Fitting a helical minibinder to a PTS sugar transporter IIA subunit

A binder for subunit IIA of a PTS sugar transporter from Devosia sp. must cover nonpolar side chains on strands and helices while satisfying the polar and charged groups around them. Burying hydrocarbon is favorable, but stripping water from a polar group is costly unless a new partner replaces it. All structures and binding outcomes here are computed, and none has been measured.

Target sequence: MELADILAEDAVLDCTGVTSKRQLFDILSKKASEITGKDQNDILAAIAGREELGSTGLGNGIAIPHGKLNGLKGVTAVFARLDTPIDFDAVDDQPVDVVIMLLAPVGAGADHLKALSRVAR

Starting binder, 76 residues: DDDDDEEEEELRTLRFLASFFRAVRALFRRRIRERLKEAAKSGKEKKAIRREIKQFKRMQQFMLQIMLEFFEDDQQ

Modelled complex:
Amino acid sequence: MELADILAEDAVLDCTGVTSKRQLFDILSKKASEITGKDQNDILAAIAGREELGSTGLGNGIAIPHGKLNGLKGVTAVFARLDTPIDFDAVDDQPVDVVIMLLAPVGAGADHLKALSRVAR
Amino acid sequence: DDDDDEEEEELRTLRFLASFFRAVRALFRRRIRERLKEAAKSGKEKKAIRREIKQFKRMQQFMLQIMLEFFEDDQQ
Repeated sequence: MELADILAEDAVLDCTGVTSKRQLFDILSKKASEITGKDQNDILAAIAGREELGSTGLGNGIAIPHGKLNGLKGVTAVFARLDTPIDFDAVDDQPVDVVIMLLAPVGAGADHLKALSRVAR
Repeated sequence: DDDDDEEEEELRTLRFLASFFRAVRALFRRRIRERLKEAAKSGKEKKAIRREIKQFKRMQQFMLQIMLEFFEDDQQ
């Protein structure tokens, strides 16, 4: 199963001319705002705030910027492929050219984990 | 209760994330394979294998951390 099999076609970007993490986050936030209807600045704050705690570049040219937002009904994903890899402070010091942003709802995750734990026993 | 629509949506989210991380692991494995193929051409395959095993472990820990962040209470 490939990433393209689980992503909506309008959630896939081919980016040219992106040279920085900030420029990338602006593009991702704009696309996610178009998909979810949420305010672009709220999305940017969520993913940039998470990035400040430690790079979301997981290695091998791949990064997964992510955050939680109020009012989402499910996980939103935006895929971006960069023509030129950019510096991301990834754990392996490689530049990043494949980016998948994930936005998840803020909410009853703790109640869900309790229910799953009970069923699993 | 079994009629909880909120639980059903959370289970759908978990299934999505499981499929997503499986796809990311497959992409990561493909890129490892290509880098090892190039390292073999230059005679540095043993060193490259050790590094890629370490990076694969870090990637798996990173994906677990994302799951924990998404399903925990807000503890900023």

The binder has two helices. Each candidate carries mutations in the template, meaning the best binder so far, and is compared with it.

1. The R31I+I66S variant is predicted to be a far worse binder than the template. In the template, Arg31 hydrogen-bonds to the backbone of target Asn60 and pairs with target Asp97, while Ile66 rests against target Ile64 and His66. Isoleucine cannot make those polar bonds, and serine offers little nonpolar surface. The candidate has no reliable pose, and either mutation could be responsible.

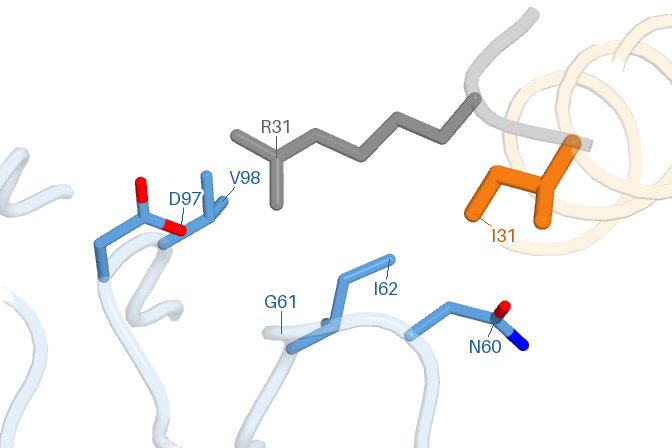
R31I near target Asn60 and Asp97, with the old side chain gray, the new one orange and target residues blue. These views use one predicted model apiece and draw its polar contacts as dashes; some don't hold up in repeat predictions, and the text doesn't count them.

2. Following F28V+Q55L, the binder is expected to bind more strongly. Phe28 covers target Leu58, Gly59, Asn60 and Ile62, whereas valine reaches only Asn60. Leu55 settles against target Asp92, which glutamine only grazed, and binder Arg35 loses its hydrogen bond to target Gln94. The leucine may outweigh these losses, but neither mutation is tested alone. This candidate becomes the template.

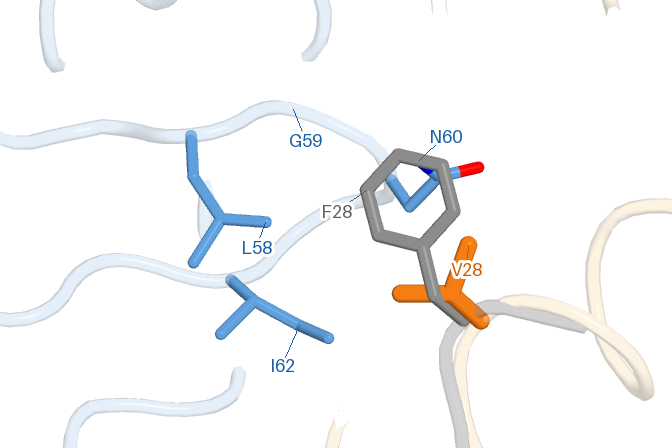
F28V beside target Leu58, Gly59, Asn60 and Ile62.

3. The likely effect of F20I is that binding gets stronger. Phe20 presses on target Leu3, Ile64, Ile100 and Leu102, while isoleucine touches this hydrophobic patch only lightly. However, binder Phe16 now reaches target Leu7, and binder Leu17 and Phe21 reach target Leu102. A smaller side chain may let the surrounding helix seat better. The mutation is carried forward.

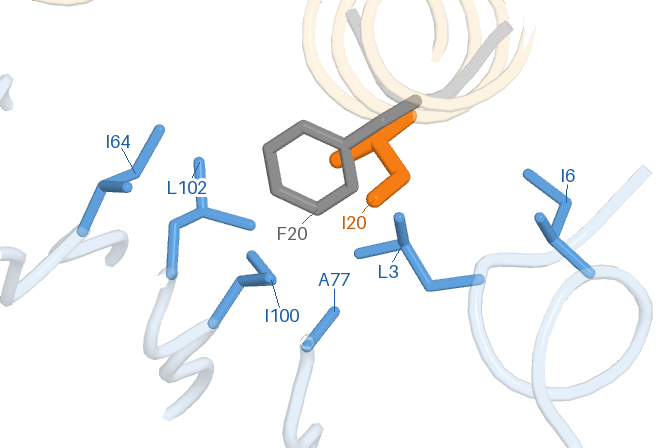
F20I among target Leu3, Ile64, Ile100 and Leu102.

4. L14A+F16L gives a binder that is likely on par with the template. Ala14 keeps leucine's contact with target Leu116 and adds Ala115. Leu16 only brushes target Ile6, Leu7 and Val75, where phenylalanine sat firmly. New contacts, from binder Ser19 to target Ile6 and from binder Met67 and Phe71 to target Leu116, may compensate. The template stays.

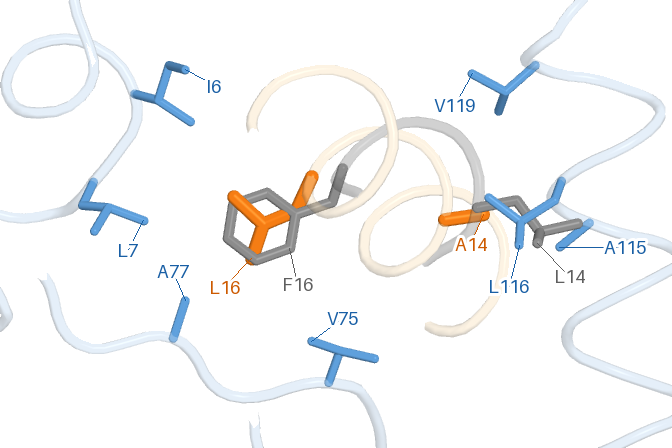
F16L and L14A with target Ile6, Leu7, Val75, Ala115 and Leu116.

5. With D2E, the modelled interaction is undisturbed. Asp2 has no lasting partner, but the longer glutamate forms a salt bridge with target Arg118, as does binder Glu6. Binder Glu10 meanwhile leaves target His112. Exposed ion pairs compete with water, which may explain the lack of gain. The mutation is not kept.

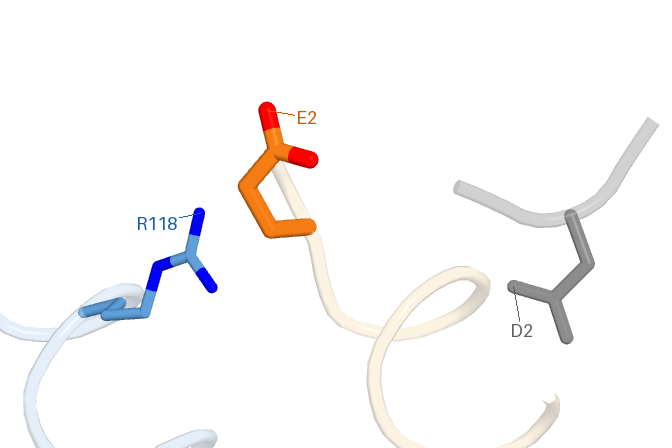
D2E near target Arg118, with the old binder laid onto the new pose.

6. For the E6K+S19A+E69D variant, the predicted strength of binding persists. Position 6 stays free of the target, and Ala19 meets target Ile6 more fully than serine did. Asp69 keeps the backbone hydrogen bond to target Lys68 but, being shorter than glutamate, loses the salt bridge to target Arg50 and the hydrogen bond to target His66. Those bonds appear dispensable or offset. The template is unchanged.

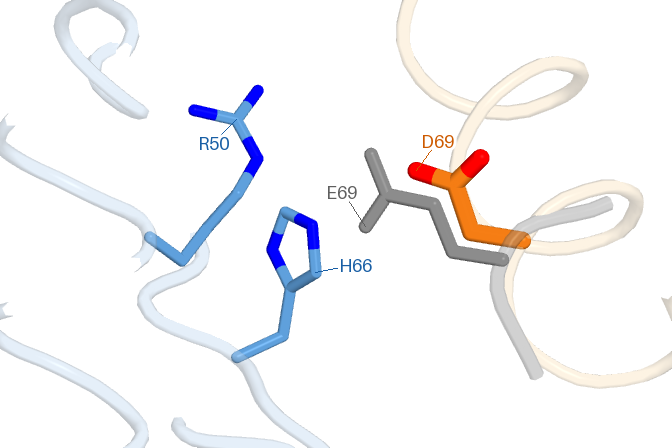
E69D beside target Arg50 and His66.

7. The F62T variant is computed to be a worse binder than the template. Phe62 spans target Thr56 and Leu58, while threonine touches only Leu58. Reduced coverage of this loop plausibly accounts for the loss in this template, which keeps its phenylalanine.

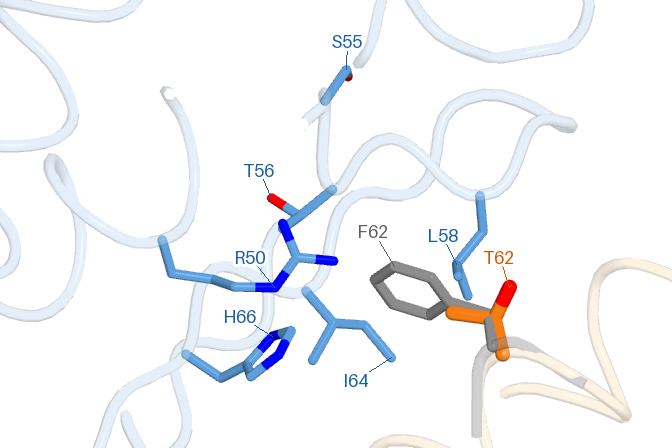
F62T beside target Thr56 and Leu58.

8. Following E72N+Q75S, the binder is expected to bind as strongly as before. Glu72 only skims target Lys68 and Gly109, asparagine makes no lasting contact, and position 75 is free either way. Binder Phe71 gains target Ala108. These two loop positions seem to contribute little, and the template stands.

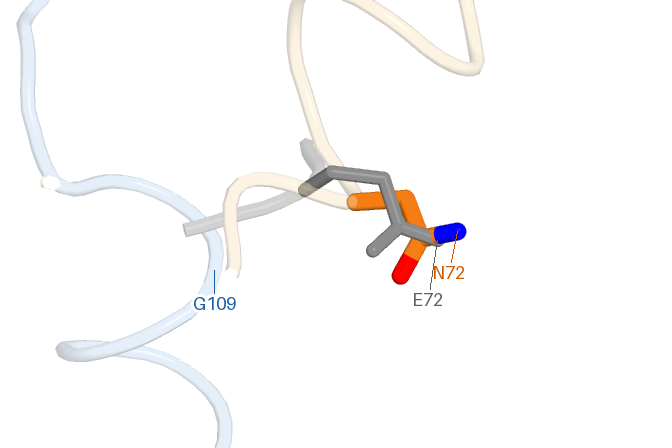
E72N near target Gly109.

9. The likely effect of F16K+I32M+R35Q is that binding gets weaker. Lys16 gives up phenylalanine's close fit against target Ile6, Leu7, Val75 and Ala77. At target Asn60, Gln35 preserves arginine's hydrogen bond, and Met32 gains contact while binder Val28 loses it. A charge on the hydrophobic patch is the probable cause, although it is not isolated. The candidate is set aside.

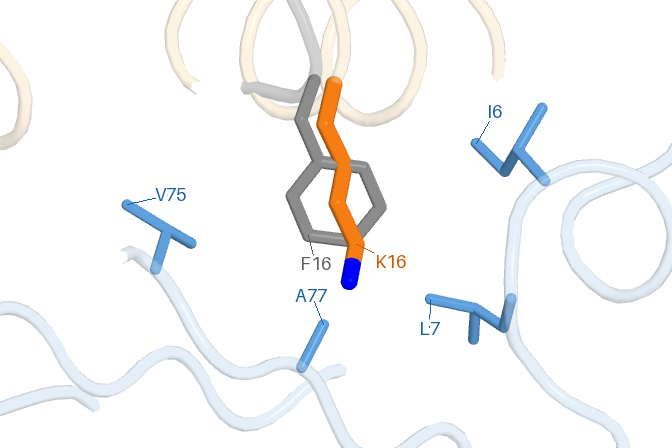
F16K with target Ile6, Leu7, Val75 and Ala77.

10. R35L+F62S yields a binder that is likely on par with the template. Leu35 loses the hydrogen bond to target Asn60, and Ser62 abandons target Thr56 and scarcely reaches Leu58. Binder Val24 also leaves target Ile62, and binder Glu69 leaves target Arg50. The contacts do not explain why this is tolerated when F62T was not. The template remains.

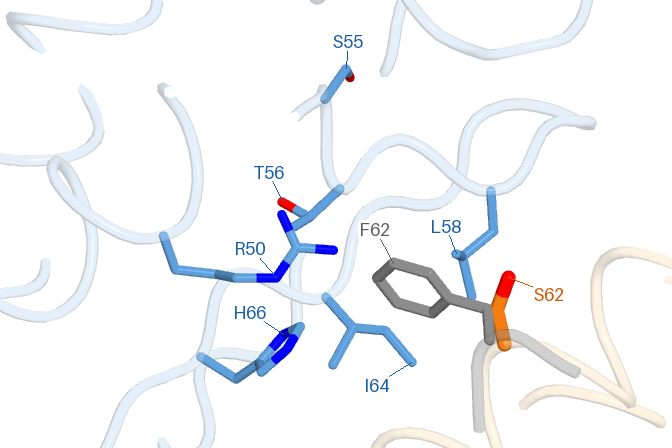
F62S beside target Thr56 and Leu58.

11. Due to E10Y+I66H+F70D, the modelled interaction is severely undermined. The pose shifts, and the new histidine loses isoleucine's contacts with target Ile64 and His66. Asp70 bonds to target Arg50, His66 and Lys68 but gives up phenylalanine's cover of target Leu102 and Ala104. Tyr10 stays on target His112 and adds a hydrogen bond to the target's Gly109 backbone. The new polar bonds apparently cannot repay the lost hydrophobic burial, and the candidate is dropped.

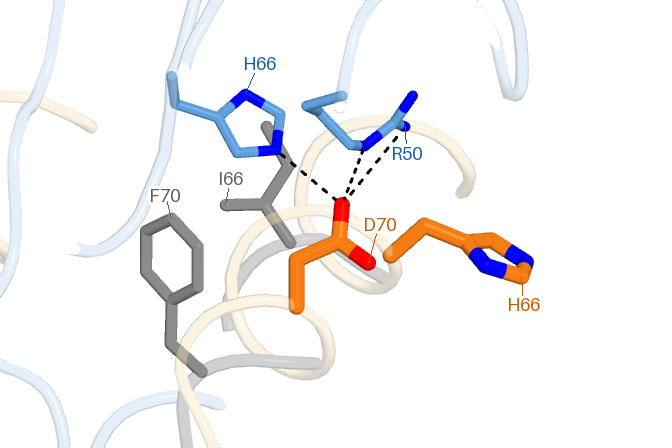
F70D and I66H near target Arg50 and His66, with the old binder laid onto the new pose.

12. For the E6K+E10H+L17F variant, the predicted strength of binding shrinks. Lys6 gains a salt bridge with target Asp111, His10 retains target His112, and Phe17 retains target Val75 and Leu102. The contacts offer no clear explanation, although a ring at position 17 might crowd the interface. The template is kept.

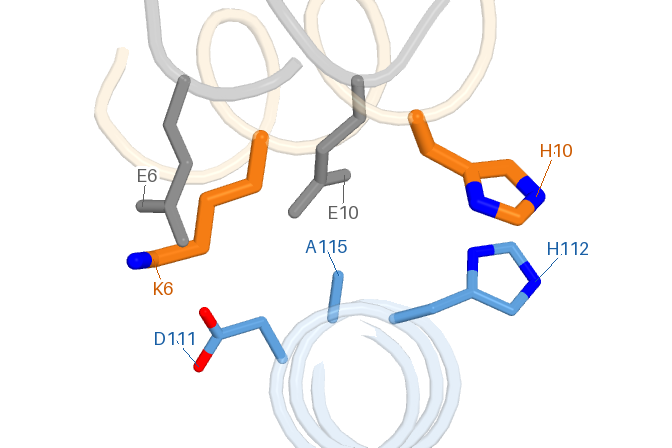
E10H and E6K with target Asp111, His112 and Ala115.

13. The E7R+E9V+E52K variant is expected to be a worse binder than the template. Arg7 gains target His112, Val9 grazes target Lys73 as glutamate did, and Lys52 loses a faint contact with target Asn60. Binder Arg35 gains a salt bridge to target Asp92, but binder Leu17 slips off target Leu102. That slip or the large rise in net charge may be responsible. None of these mutations is retained.

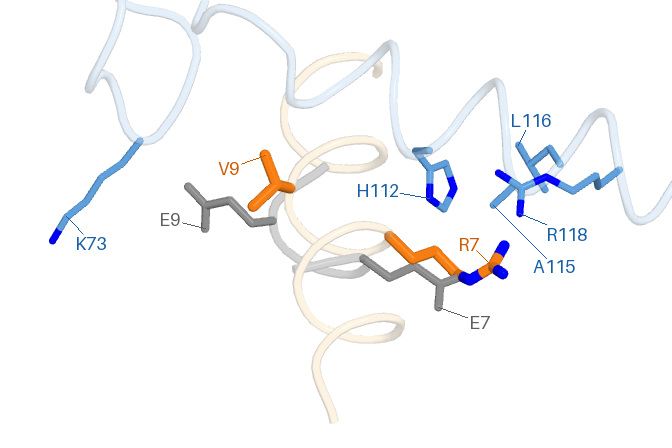
E7R and E9V with target Lys73 and His112.

14. Following T13W+R31I, the binder is predicted to bind far more weakly. In a shifted pose, Trp13 lies on target Ala108, His112 and Leu113 instead of Val75. Ile31 trades arginine's bonds to target Asn60 and Asp97 for contact with target Phe79 and Val98, and binder Phe16 leaves target Ile6, Leu7 and Ala77. Both R31I candidates fare badly, suggesting that arginine anchors the helix, though each carries another mutation. The template holds.

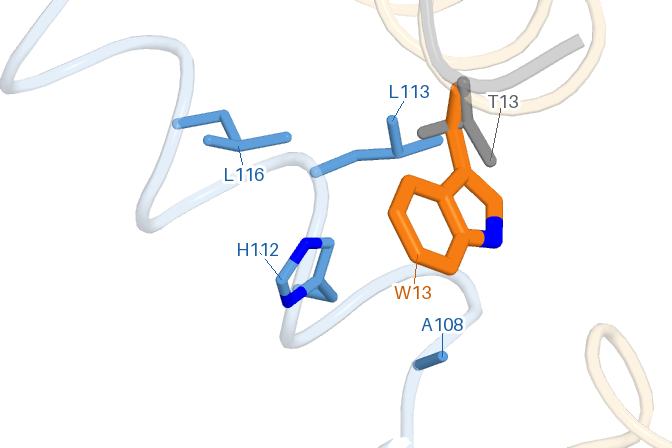
T13W with target Ala108, His112 and Leu113, with the old binder laid onto the new pose.

15. The likely effect of V24I is that binding gets neither stronger nor weaker. Isoleucine keeps valine's contacts with target Leu3 and Ile62 and extends to Ile64 and Ile100. The site evidently has room for an extra carbon without rewarding it, so valine stays.

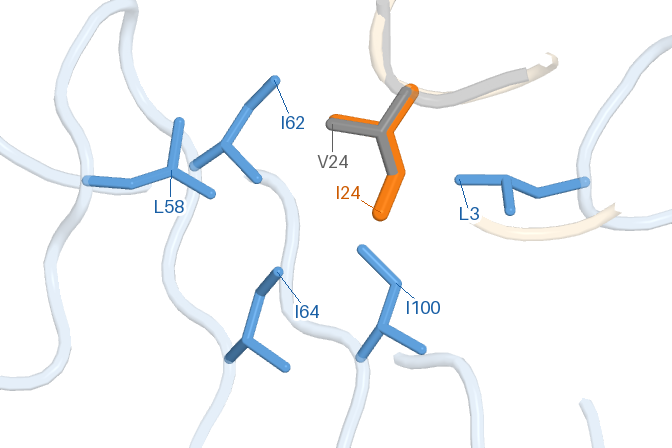
V24I among target Leu3, Ile62, Ile64 and Ile100.

16. D4L+E6S leaves the binder likely on par with the template. Neither position engages the target steadily before or after, so these acidic side chains seem unimportant to the interface. The template is unchanged.

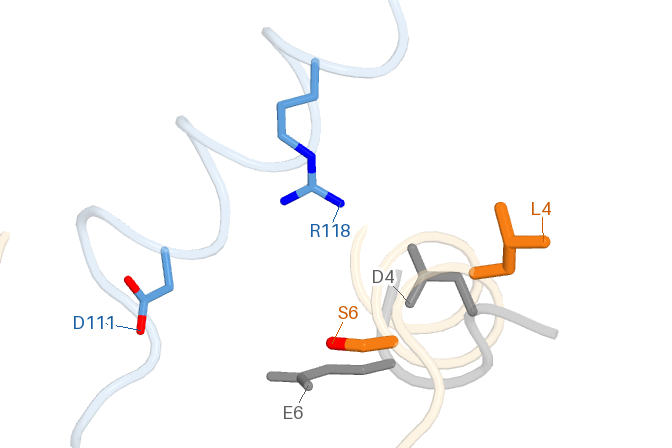
E6S and D4L with target Asp111 and Arg118.

17. Due to R25E+V28F+E52Q, the modelled interaction is reinforced. The restored Phe28 again covers target Leu58, Gly59, Asn60 and Ile62, although binder Val24 leaves Ile62. Gln52 hydrogen-bonds to target Asn60, which glutamate only brushed, and position 25 remains without a partner. Fuller engagement of this loop is a plausible cause, but no single mutation can be credited. This candidate becomes the template.

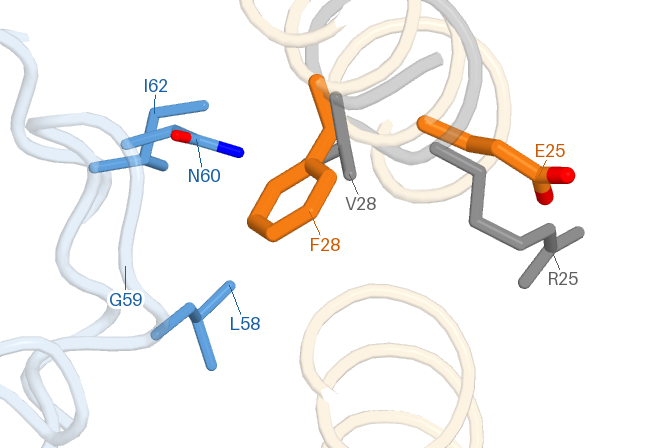
V28F and R25E with target Leu58, Gly59, Asn60 and Ile62.

18. For the I20M+L55H variant, the predicted strength of binding shrinks sharply. Met20 meets target Ile100 instead of Leu102, and His55 stays against target Asp92. Binder Arg58 loses target Val91, binder Phe62 moves from target His66 to Ile64, and binder Arg35 gains target Gln94. A flexible methionine or a more polar histidine may fit less well, but these modest rearrangements hardly explain so large a loss. The template stays.

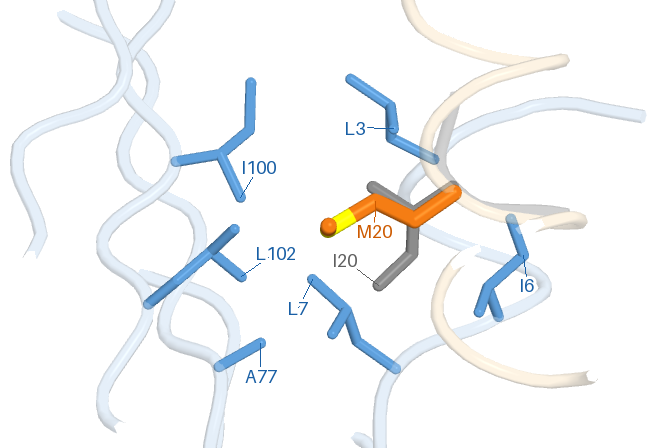
I20M among target Leu3, Ile100 and Leu102.

19. On the current template, the F62T variant is predicted to be about as good a binder. Threonine keeps target Leu58 but loses Thr56 and His66. Binder Glu69 also loses its hydrogen bond to target His66, while binder Val24 gains target Ile100. The same mutation was unfavorable in candidate 7, so perhaps Phe28, which also covers target Leu58, now makes the ring less necessary. The mutation is not adopted.

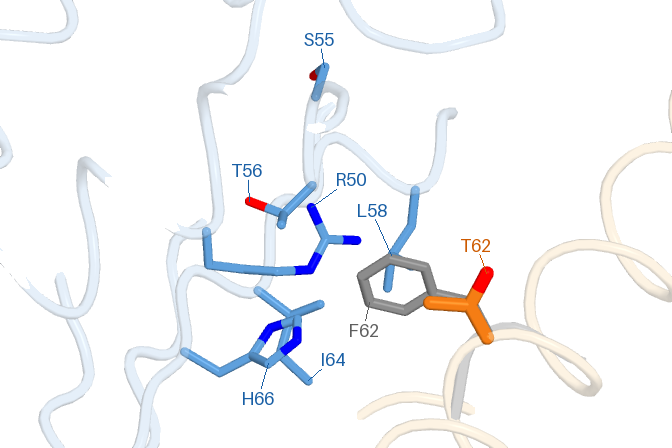
F62T with target Thr56, Leu58 and His66.

The best design is candidate 17, which has a confidently modelled interface and is predicted to bind far better than the starting binder. It carries F20I+R25E+E52Q+Q55L, with position 28 returned to phenylalanine.

Final binder: DDDDDEEEEELRTLRFLASIFRAVEALFRRRIRERLKEAAKSGKEKKAIRRQIKLFKRMQQFMLQIMLEFFEDDQQ

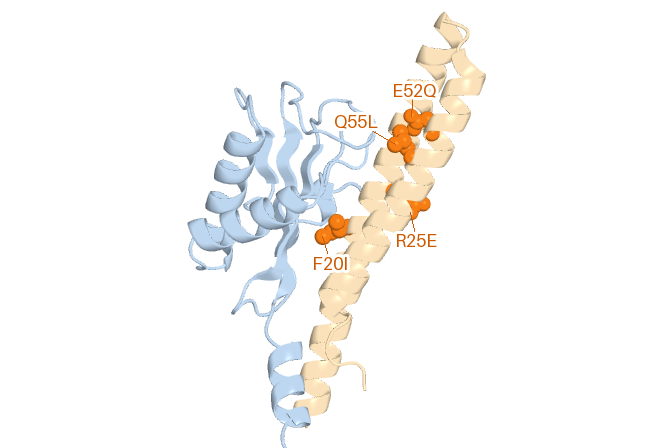
The final complex, with the target pale blue, the binder pale orange and side chains that differ from the start as orange spheres.

The predictions favor a continuous nonpolar face against this target. Binder Phe16, Leu17, Ile20, Phe21 and Val24 cover the patch formed by target Leu3, Ile6, Leu7, Ile64, Val75, Ala77 and Leu102, and binder Ile66 and Phe70 extend that cover over target His66 and Ala104. Position 20 does better with isoleucine than phenylalanine, the only gain traced to a single mutation. At the target's Asn60 loop, the favored combination is binder Phe28 for packing, Arg31 for backbone hydrogen bonds and the salt bridge to target Asp97, and Gln52 as a hydrogen-bond partner, with Leu55 against target Asp92.

The predictions argue against replacing binder Arg31, putting polar or charged groups at positions 16, 66 or 70, or making the I20M+L55H pair, though these warnings all rest on combined mutations. The value of Phe62 depends on its surroundings, and added salt bridges at the binder's amino terminus bring no computed gain.